Interviewer: The target is a HyaD/HybD family hydrogenase maturation endopeptidase from Gemmatimonadota.

Target sequence: MPNPDARAIVVLGLGNMLMADDGVGLAALARLADEWFIPPDVDLVDGGTWGMNLLPIIESTDRLLVLDAIDHGREPGTLLALRDGEVPRFLATKLSPHQVDLREVLALAQLRGTLPRELVALGLQPALVEMSTALSPVVEARLGALVESAARTLAGWGVDCFPLSGALHA

Starting minibinder: GVERFPFIDPADLERFRRLGRRNERLRRAYRQLMGYMEWFMEKYAGYSPEEFAAALEGYPRIRRAYERAKRLAREEEAR

Modelled complex:
């Protein structure tokens, strides 16, 4: 049964802030929320600890933007974008623990017919995944580009978002 | 305007703006709060005061933005 209460738009940050570049998705979410005006009817969700509890929010989402580290064999710091079917295909490869949960949730939503109408995953190629609260320098240097790409994705979906460091739109 | 938000002290908004001139985190928090207030006032423009207040319960992020700006202002004043 389609979800009659589907949310219009959710930004879901995933990852682990204690594992260096594996925290980049959560860092991007926090920076997006701090540096950009995002209308309050767009949900900004820290899902890094939710596991299978992501299913209800994903099933209630019409357009889903996932922010995470994306290890796709590119040069560290490379900005990567995966859309719709590309996301489950990527998740069929080598994964972090939180991506195993996302894979399972998306597979279940697909079986139930409740996948978001649009699904985008944005992330940076990690340089370093180890016990550390700091992003690697190369990933840290590219965090702004990831945040801007997230904002552009939202704008493409009709969200009126803008930088808080610029002139206010009144 | 601002009087339609029962949890917001208008004097705090001037305080946040003033202190935000020298505190970037507070400046962004102030701008975000003002953006939320403007968005909400536009969306619920035709609502009675009672309906407006009731609709605010669906957007706890607005109250949280006010409380965050207030906390940052207190921290700046303590320096």
């Amino acid at each position: 049964m389609p979800n009659p209460d589907a949310r219009a738009i959710v930004v879901l940050g995933l990852g682990n802030m204690l594992m260096a570049d594996d925290g980049v998705g959560l860092a991007a979410l926090a920076r997006l929320a701090d540096e950009w005006f995002i209308p309050p009817d767009v949900d900004l969700v820290d899902g890094g600890t939710w596991g299978m509890n992501l299913l209800p929010i994903i099933e209630s989402t019409d357009r889903l933007l996932v922010l995470d580290a994306i290890d796709h064999g590119r040069e560290p710091g490379t900005l990567l974008a995966l859309r719709d079917g590309e996301v489950p295909r990527f998740l069929a490869t080598k994964l972090s623990p939180h991506q195993v949960d996302l894979r399972e949730v998306l597979a279940l939503a697909q079986l139930r017919g409740t996948l978001p109408r649009e699904l985008v995953a944005l992330g940076l190629q990690p340089a370093l995944v180890e016990m550390s609260t700091a992003l690697s320098p190369v990933v840290e240097a590219r965090l702004g580009a990831l945040v801007e790409s997230a904002a552009r994705t939202l704008a493409g979906w009709g969200v009126d978002c803008f930088p808080l460091s610029g002139a206010l739109h009144a | 305007g601002v009087e339609r938000f029962p949890f917001i002290d208008p004097a705090d908004l001037e305080r946040f703006r003033r202190l935000g001139r020298r505190n970037e985190r507070l400046r962004r928090a102030y701008r975000q709060l003002m953006g939320y207030m403007e968005w909400f006032m536009e969306k619920y423009a035709g609502y009675s005061p009672e309906e407006f207040a009731a609709a605010l319960e669906g957007y706890p992020r607005i109250r949280r933005a006010y409380e965050r700006a207030k906390r940052l202002a207190r921290e700046e004043e303590a320096r």

Designer: Every structure and outcome here comes from prediction, and nothing is measured.

Interviewer: With the starting design as the template, what do Y59N, R61N and R68Q do?

Designer: Predicted binding is far weaker. In the template, binder Y59 rests against target P40 and D41, while R61 hydrogen-bonds to the backbone of target I38, P39 and V42. Binder R68 forms a salt bridge with target D34. The variant has no reliable placement, perhaps because shorter, neutral side chains lack the reach and charge, though I can't single out one mutation.

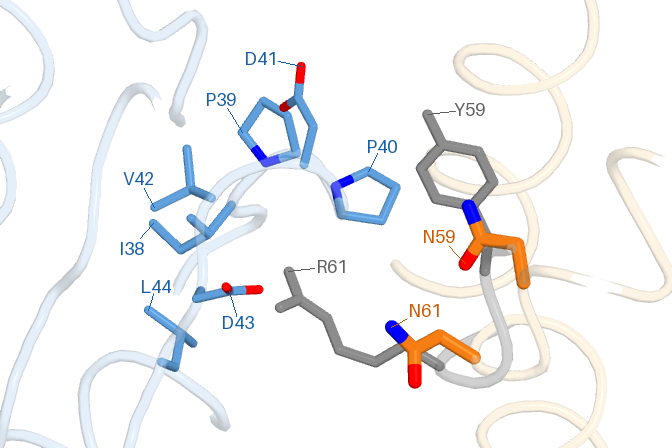
R61N and Y59N, overlaid on the template's pose near target I38 to L44, with old side chains gray, new ones orange and target residues blue. These views use one predicted model apiece and draw its polar contacts as dashes; the text follows the consensus of the predictions, so the two can differ.

Interviewer: What about R61Y alone?

Designer: It ranks far lower. Tyrosine still touches target P40, but the three backbone hydrogen bonds vanish, as does the binder's R68 salt bridge. Arginine can donate hydrogen bonds to several carbonyls at once, which this target loop probably favors.

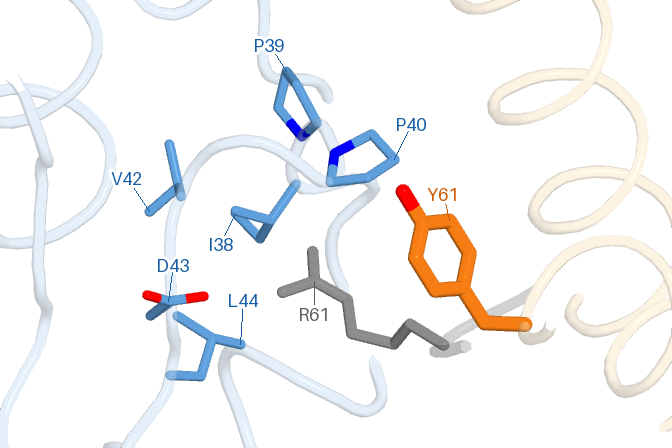
R61Y beside target I38, P39, P40 and V42.

Interviewer: And Q32A, Y59W and R61D together?

Designer: They underperform in silico. Binder Q32 hydrogen-bonds to the backbone of target A33 and W36, whereas alanine keeps only the contact with target L164. On the binder's other anchor, D61 loses arginine's hydrogen bonds, while W59 retains tyrosine's partners. The R68 salt bridge goes too. The contacts don't explain why this costs less than R61Y.

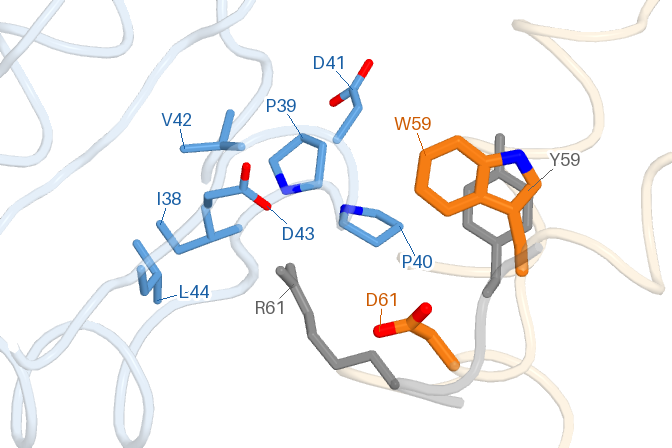
R61D and Y59W along target I38 to L44.

Interviewer: How does the step with R28Q, G35V and Y59M go?

Designer: It is predicted to impair binding severely, and the binder finds no dependable position. In the template, R28 on the binder's second helix pairs with the charge of target D34, bonds to its backbone and touches target E35 and L164. Losing a positive charge beside two acids could matter, but so could the other mutations.

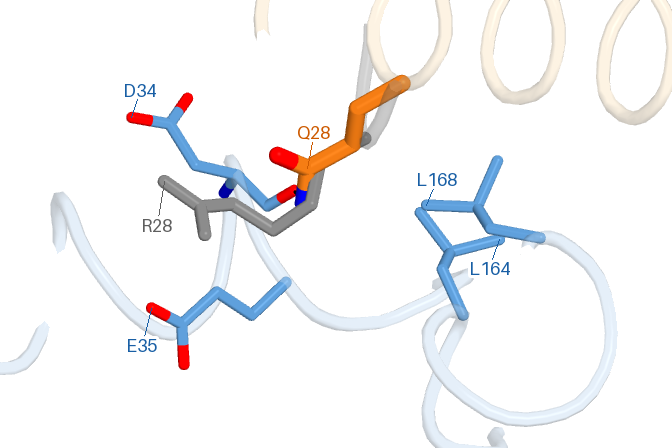
R28Q near target D34, E35 and L164.

Interviewer: Take Q32E, E38N and W39M.

Designer: The variant ranks much lower, with its docking uncertain. Binder W39 normally lies against target P39, P40 and D41, and methionine lacks that broad ring for covering prolines. Q32E also swaps a hydrogen-bond donor for a negative charge. Binder E38 has no consistent partner, so I suspect it least.

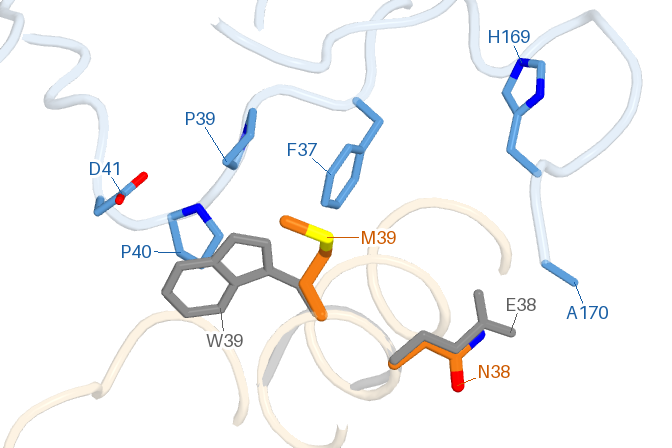
W39M and E38N, overlaid on the template's pose near target F37, P39, P40 and D41.

Interviewer: What happens with R31V, Q32W and Y36M?

Designer: Predicted binding drops sharply, and no trustworthy complex emerges. Binder R31 ordinarily hydrogen-bonds to the backbone of target L164, S165 and G166, which valine's side chain cannot do. The step also puts a bulky ring at binder position 32 and removes the Y36 ring from target F37 and P40. Any of these could be responsible.

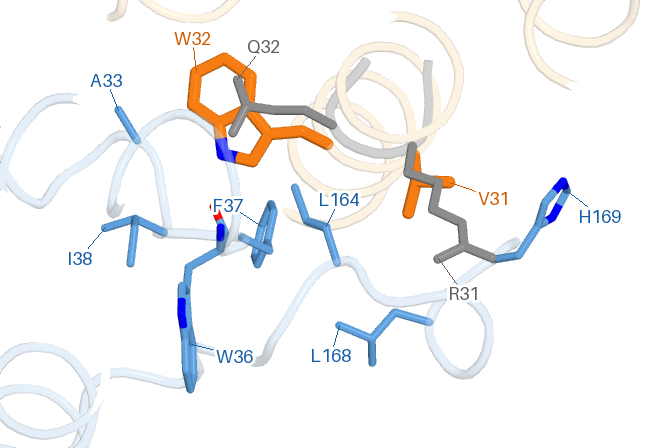
Q32W and R31V near target A33, W36, L164 and L168.

Interviewer: And K43E by itself?

Designer: It ranks below the template. Binder K43 only grazes target D41, and glutamate makes no lasting contact. I infer that a negative charge is less welcome near that aspartate, even at the interface's edge.

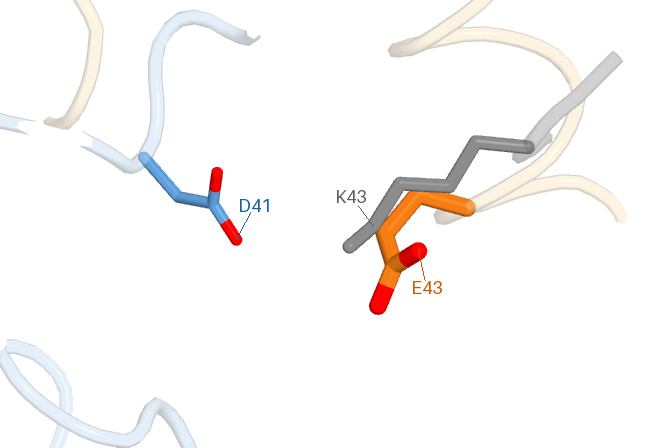
K43E and target D41.

Interviewer: How do R31K, W39N and K43P fare?

Designer: They underperform badly in silico, leaving the binding arrangement unresolved. Within the binder, lysine keeps R31's charge but offers fewer hydrogen-bonding options, asparagine gives up W39's ring, and proline may disrupt the second helix. Their effects can't be separated.

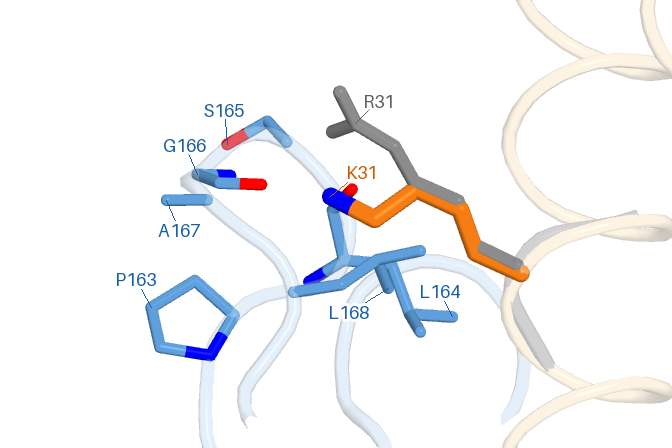
R31K, overlaid on the template's pose beside target P163 to L168.

Interviewer: What does Q32D do alone?

Designer: Predicted binding is much weaker, and this one mutation makes the placement unreliable. Aspartate is shorter than glutamine and cannot donate its hydrogen bonds to target A33 and W36. The Q32A variant stayed docked without those bonds, so the added charge near an acidic stretch of the target may also hurt.

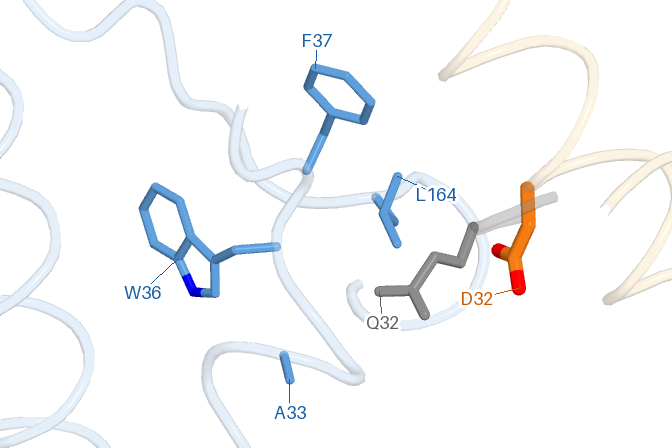
Q32D near target A33, W36, F37 and L164.

Interviewer: Now R28G, R31K and Q32M?

Designer: That combination ranks far lower, with no credible docking. It alters three neighboring binder residues that all bond to the target's backbone and touch its L164. Glycine removes the R28 salt bridge, and methionine cannot replace glutamine's amide. The polar network probably suffers as a whole.

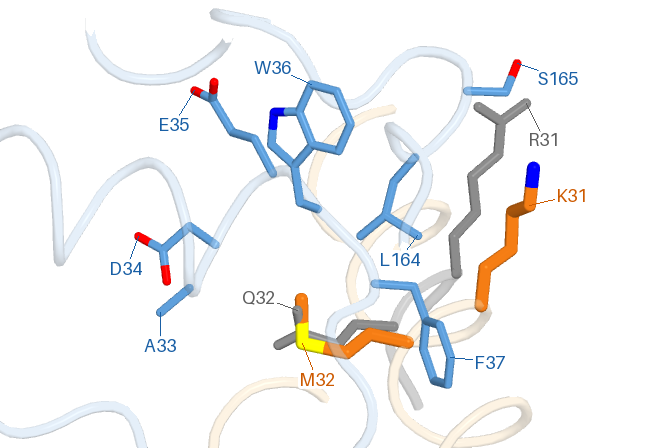
Q32M and R31K near target A33 to F37, L164 and S165.

Interviewer: What comes of E38P, Y59F and R68H?

Designer: They are predicted to impair binding greatly. The binder shifts, its F59 keeps target P40 but loses D41, and its H68 makes no salt bridge. Binder R28 and R61 each lose a backbone hydrogen bond. Proline within the second helix could cause the shift, though it isn't tested alone.

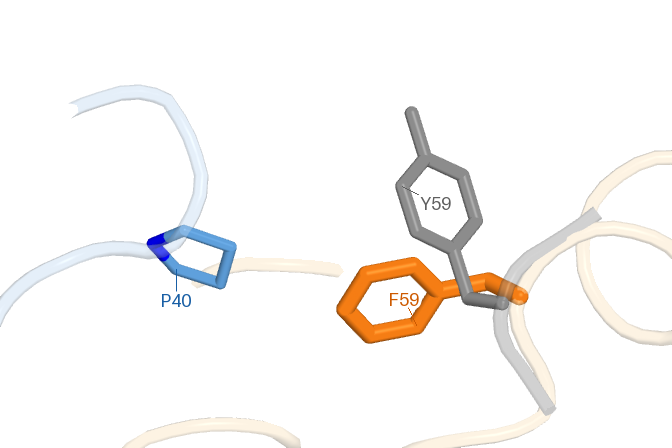
Y59F beside target P40, with the old binder overlaid on the new pose.

Interviewer: And G35L, G58R and R68K?

Designer: This variant outperforms the template in silico and takes its place. Binder G35 scarcely reaches target F37, but leucine nestles against both F37 and F162. Binder K68 preserves the D34 salt bridge, while R58 has no regular partner. Binder R61 also gains target L44, although R28 and W39 each give up a packing contact. Filling the space beside two phenylalanines is the likeliest benefit, but the mutations share the credit.

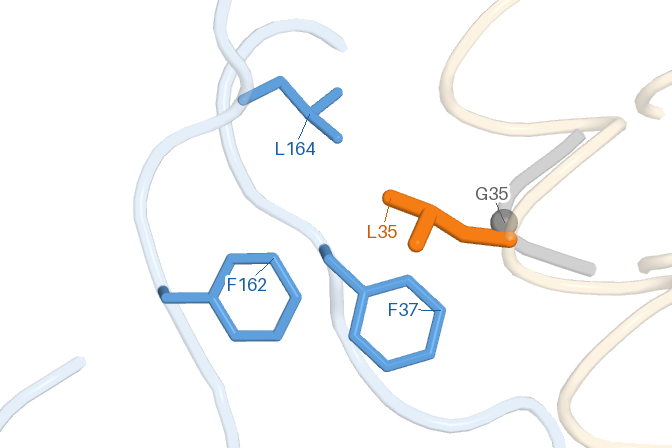
G35L near target F37, F162 and L164.

Interviewer: On that template, what does Y36F do?

Designer: Predicted binding is stronger, so it becomes the template, carrying L35, R58 and K68 along. Both rings contact target F37 and P40, and binder R61 trades its packing against P40 for I38. Tyrosine's hydroxyl shows no hydrogen bond to the target, so a purely nonpolar ring may suit this patch better. The contacts alone don't settle it.

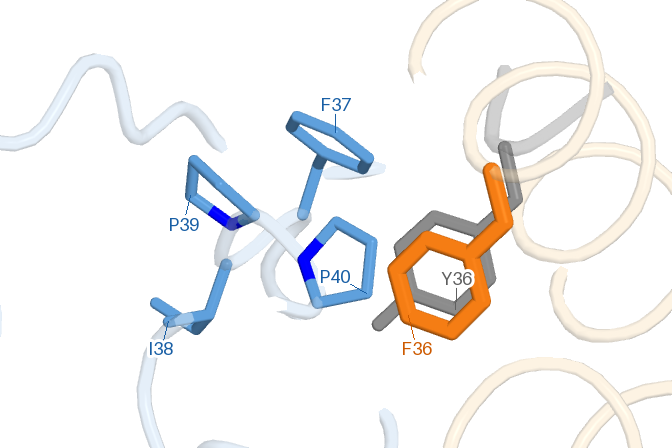
Y36F beside target F37 to P40.

Interviewer: What about L35V?

Designer: It ranks lower than the template. Valine still touches target F37 but loses F162, and a new contact between binder W39 and target F37 apparently doesn't compensate. This suggests that leucine's extra reach matters.

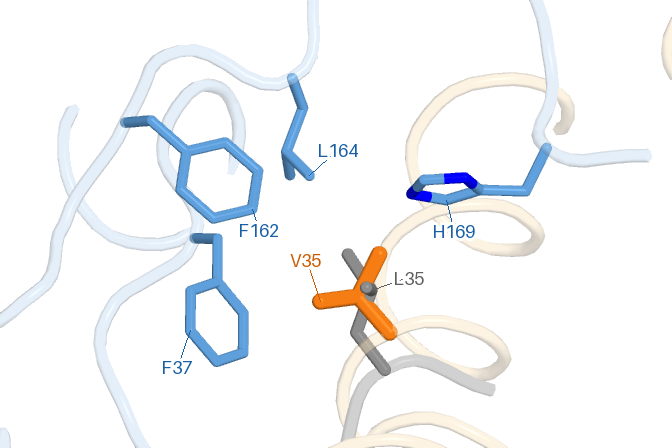
L35V near target F37, F162 and L164.

Interviewer: And F36Y, Y47E and Y59N?

Designer: Predicted binding weakens. Binder Y36 keeps phenylalanine's partners, but restores the hydroxyl whose removal helped. Binder E47 loses a faint contact with target M1 and P2. Binder N59 exchanges ring packing against target P40 and D41 for a hydrogen bond to P40's backbone, and binder I62 loses P40. The reversal at position 36 may contribute, but it isn't isolated here.

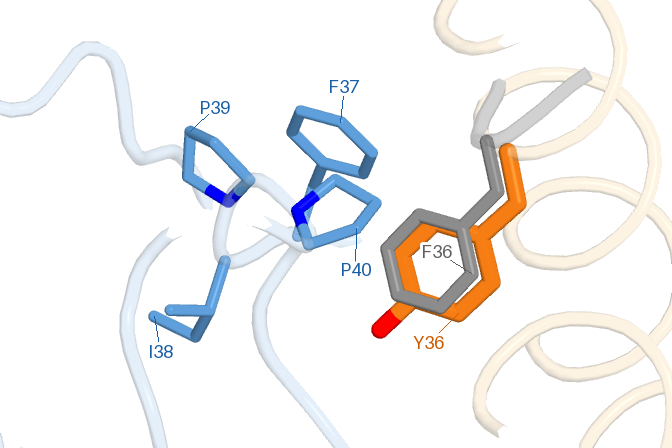
F36Y beside target F37 to P40.

Interviewer: Which design comes out best overall?

Designer: The one carrying G35L, Y36F, G58R and R68K. It ranks far above the start and has a confidently predicted interface.

Final sequence: GVERFPFIDPADLERFRRLGRRNERLRRAYRQLMLFMEWFMEKYAGYSPEEFAAALERYPRIRRAYEKAKRLAREEEAR

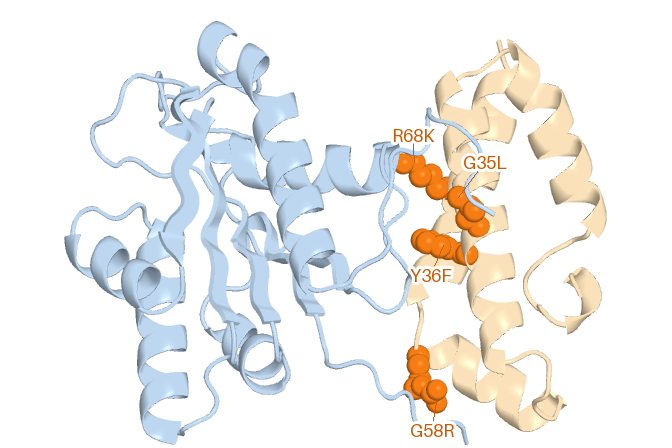
The whole final complex, with the target pale blue, the binder pale orange and side chains that differ from the start as orange spheres.

Interviewer: So what does this target want from a binder?

Designer: The predictions favor a nonpolar center flanked by hydrogen-bond donors and positive charges. In the center, binder L35 spans target F37 and F162, and binder F36 covers target F37 and P40. The binder's W39, Y59 and I62 gather around that same proline, although none is tested alone.

Around them, binder Q32 and R61 bond to the target's backbone, at A33 and at I38, P39 and V42 respectively, and single mutations support keeping both. Binder R28 and R31 bond to the backbone of target D34 and L164, with evidence only from combined mutations. A positive residue at binder position 68, lysine in the best design, pairs with target D34.

The predictions disfavor acids at binder positions 32 and 43, tyrosine in place of R61 or F36, and shortening L35 to valine. More tentatively, they argue against prolines in the second helix and against giving up the aromatic rings at binder positions 39 and 59.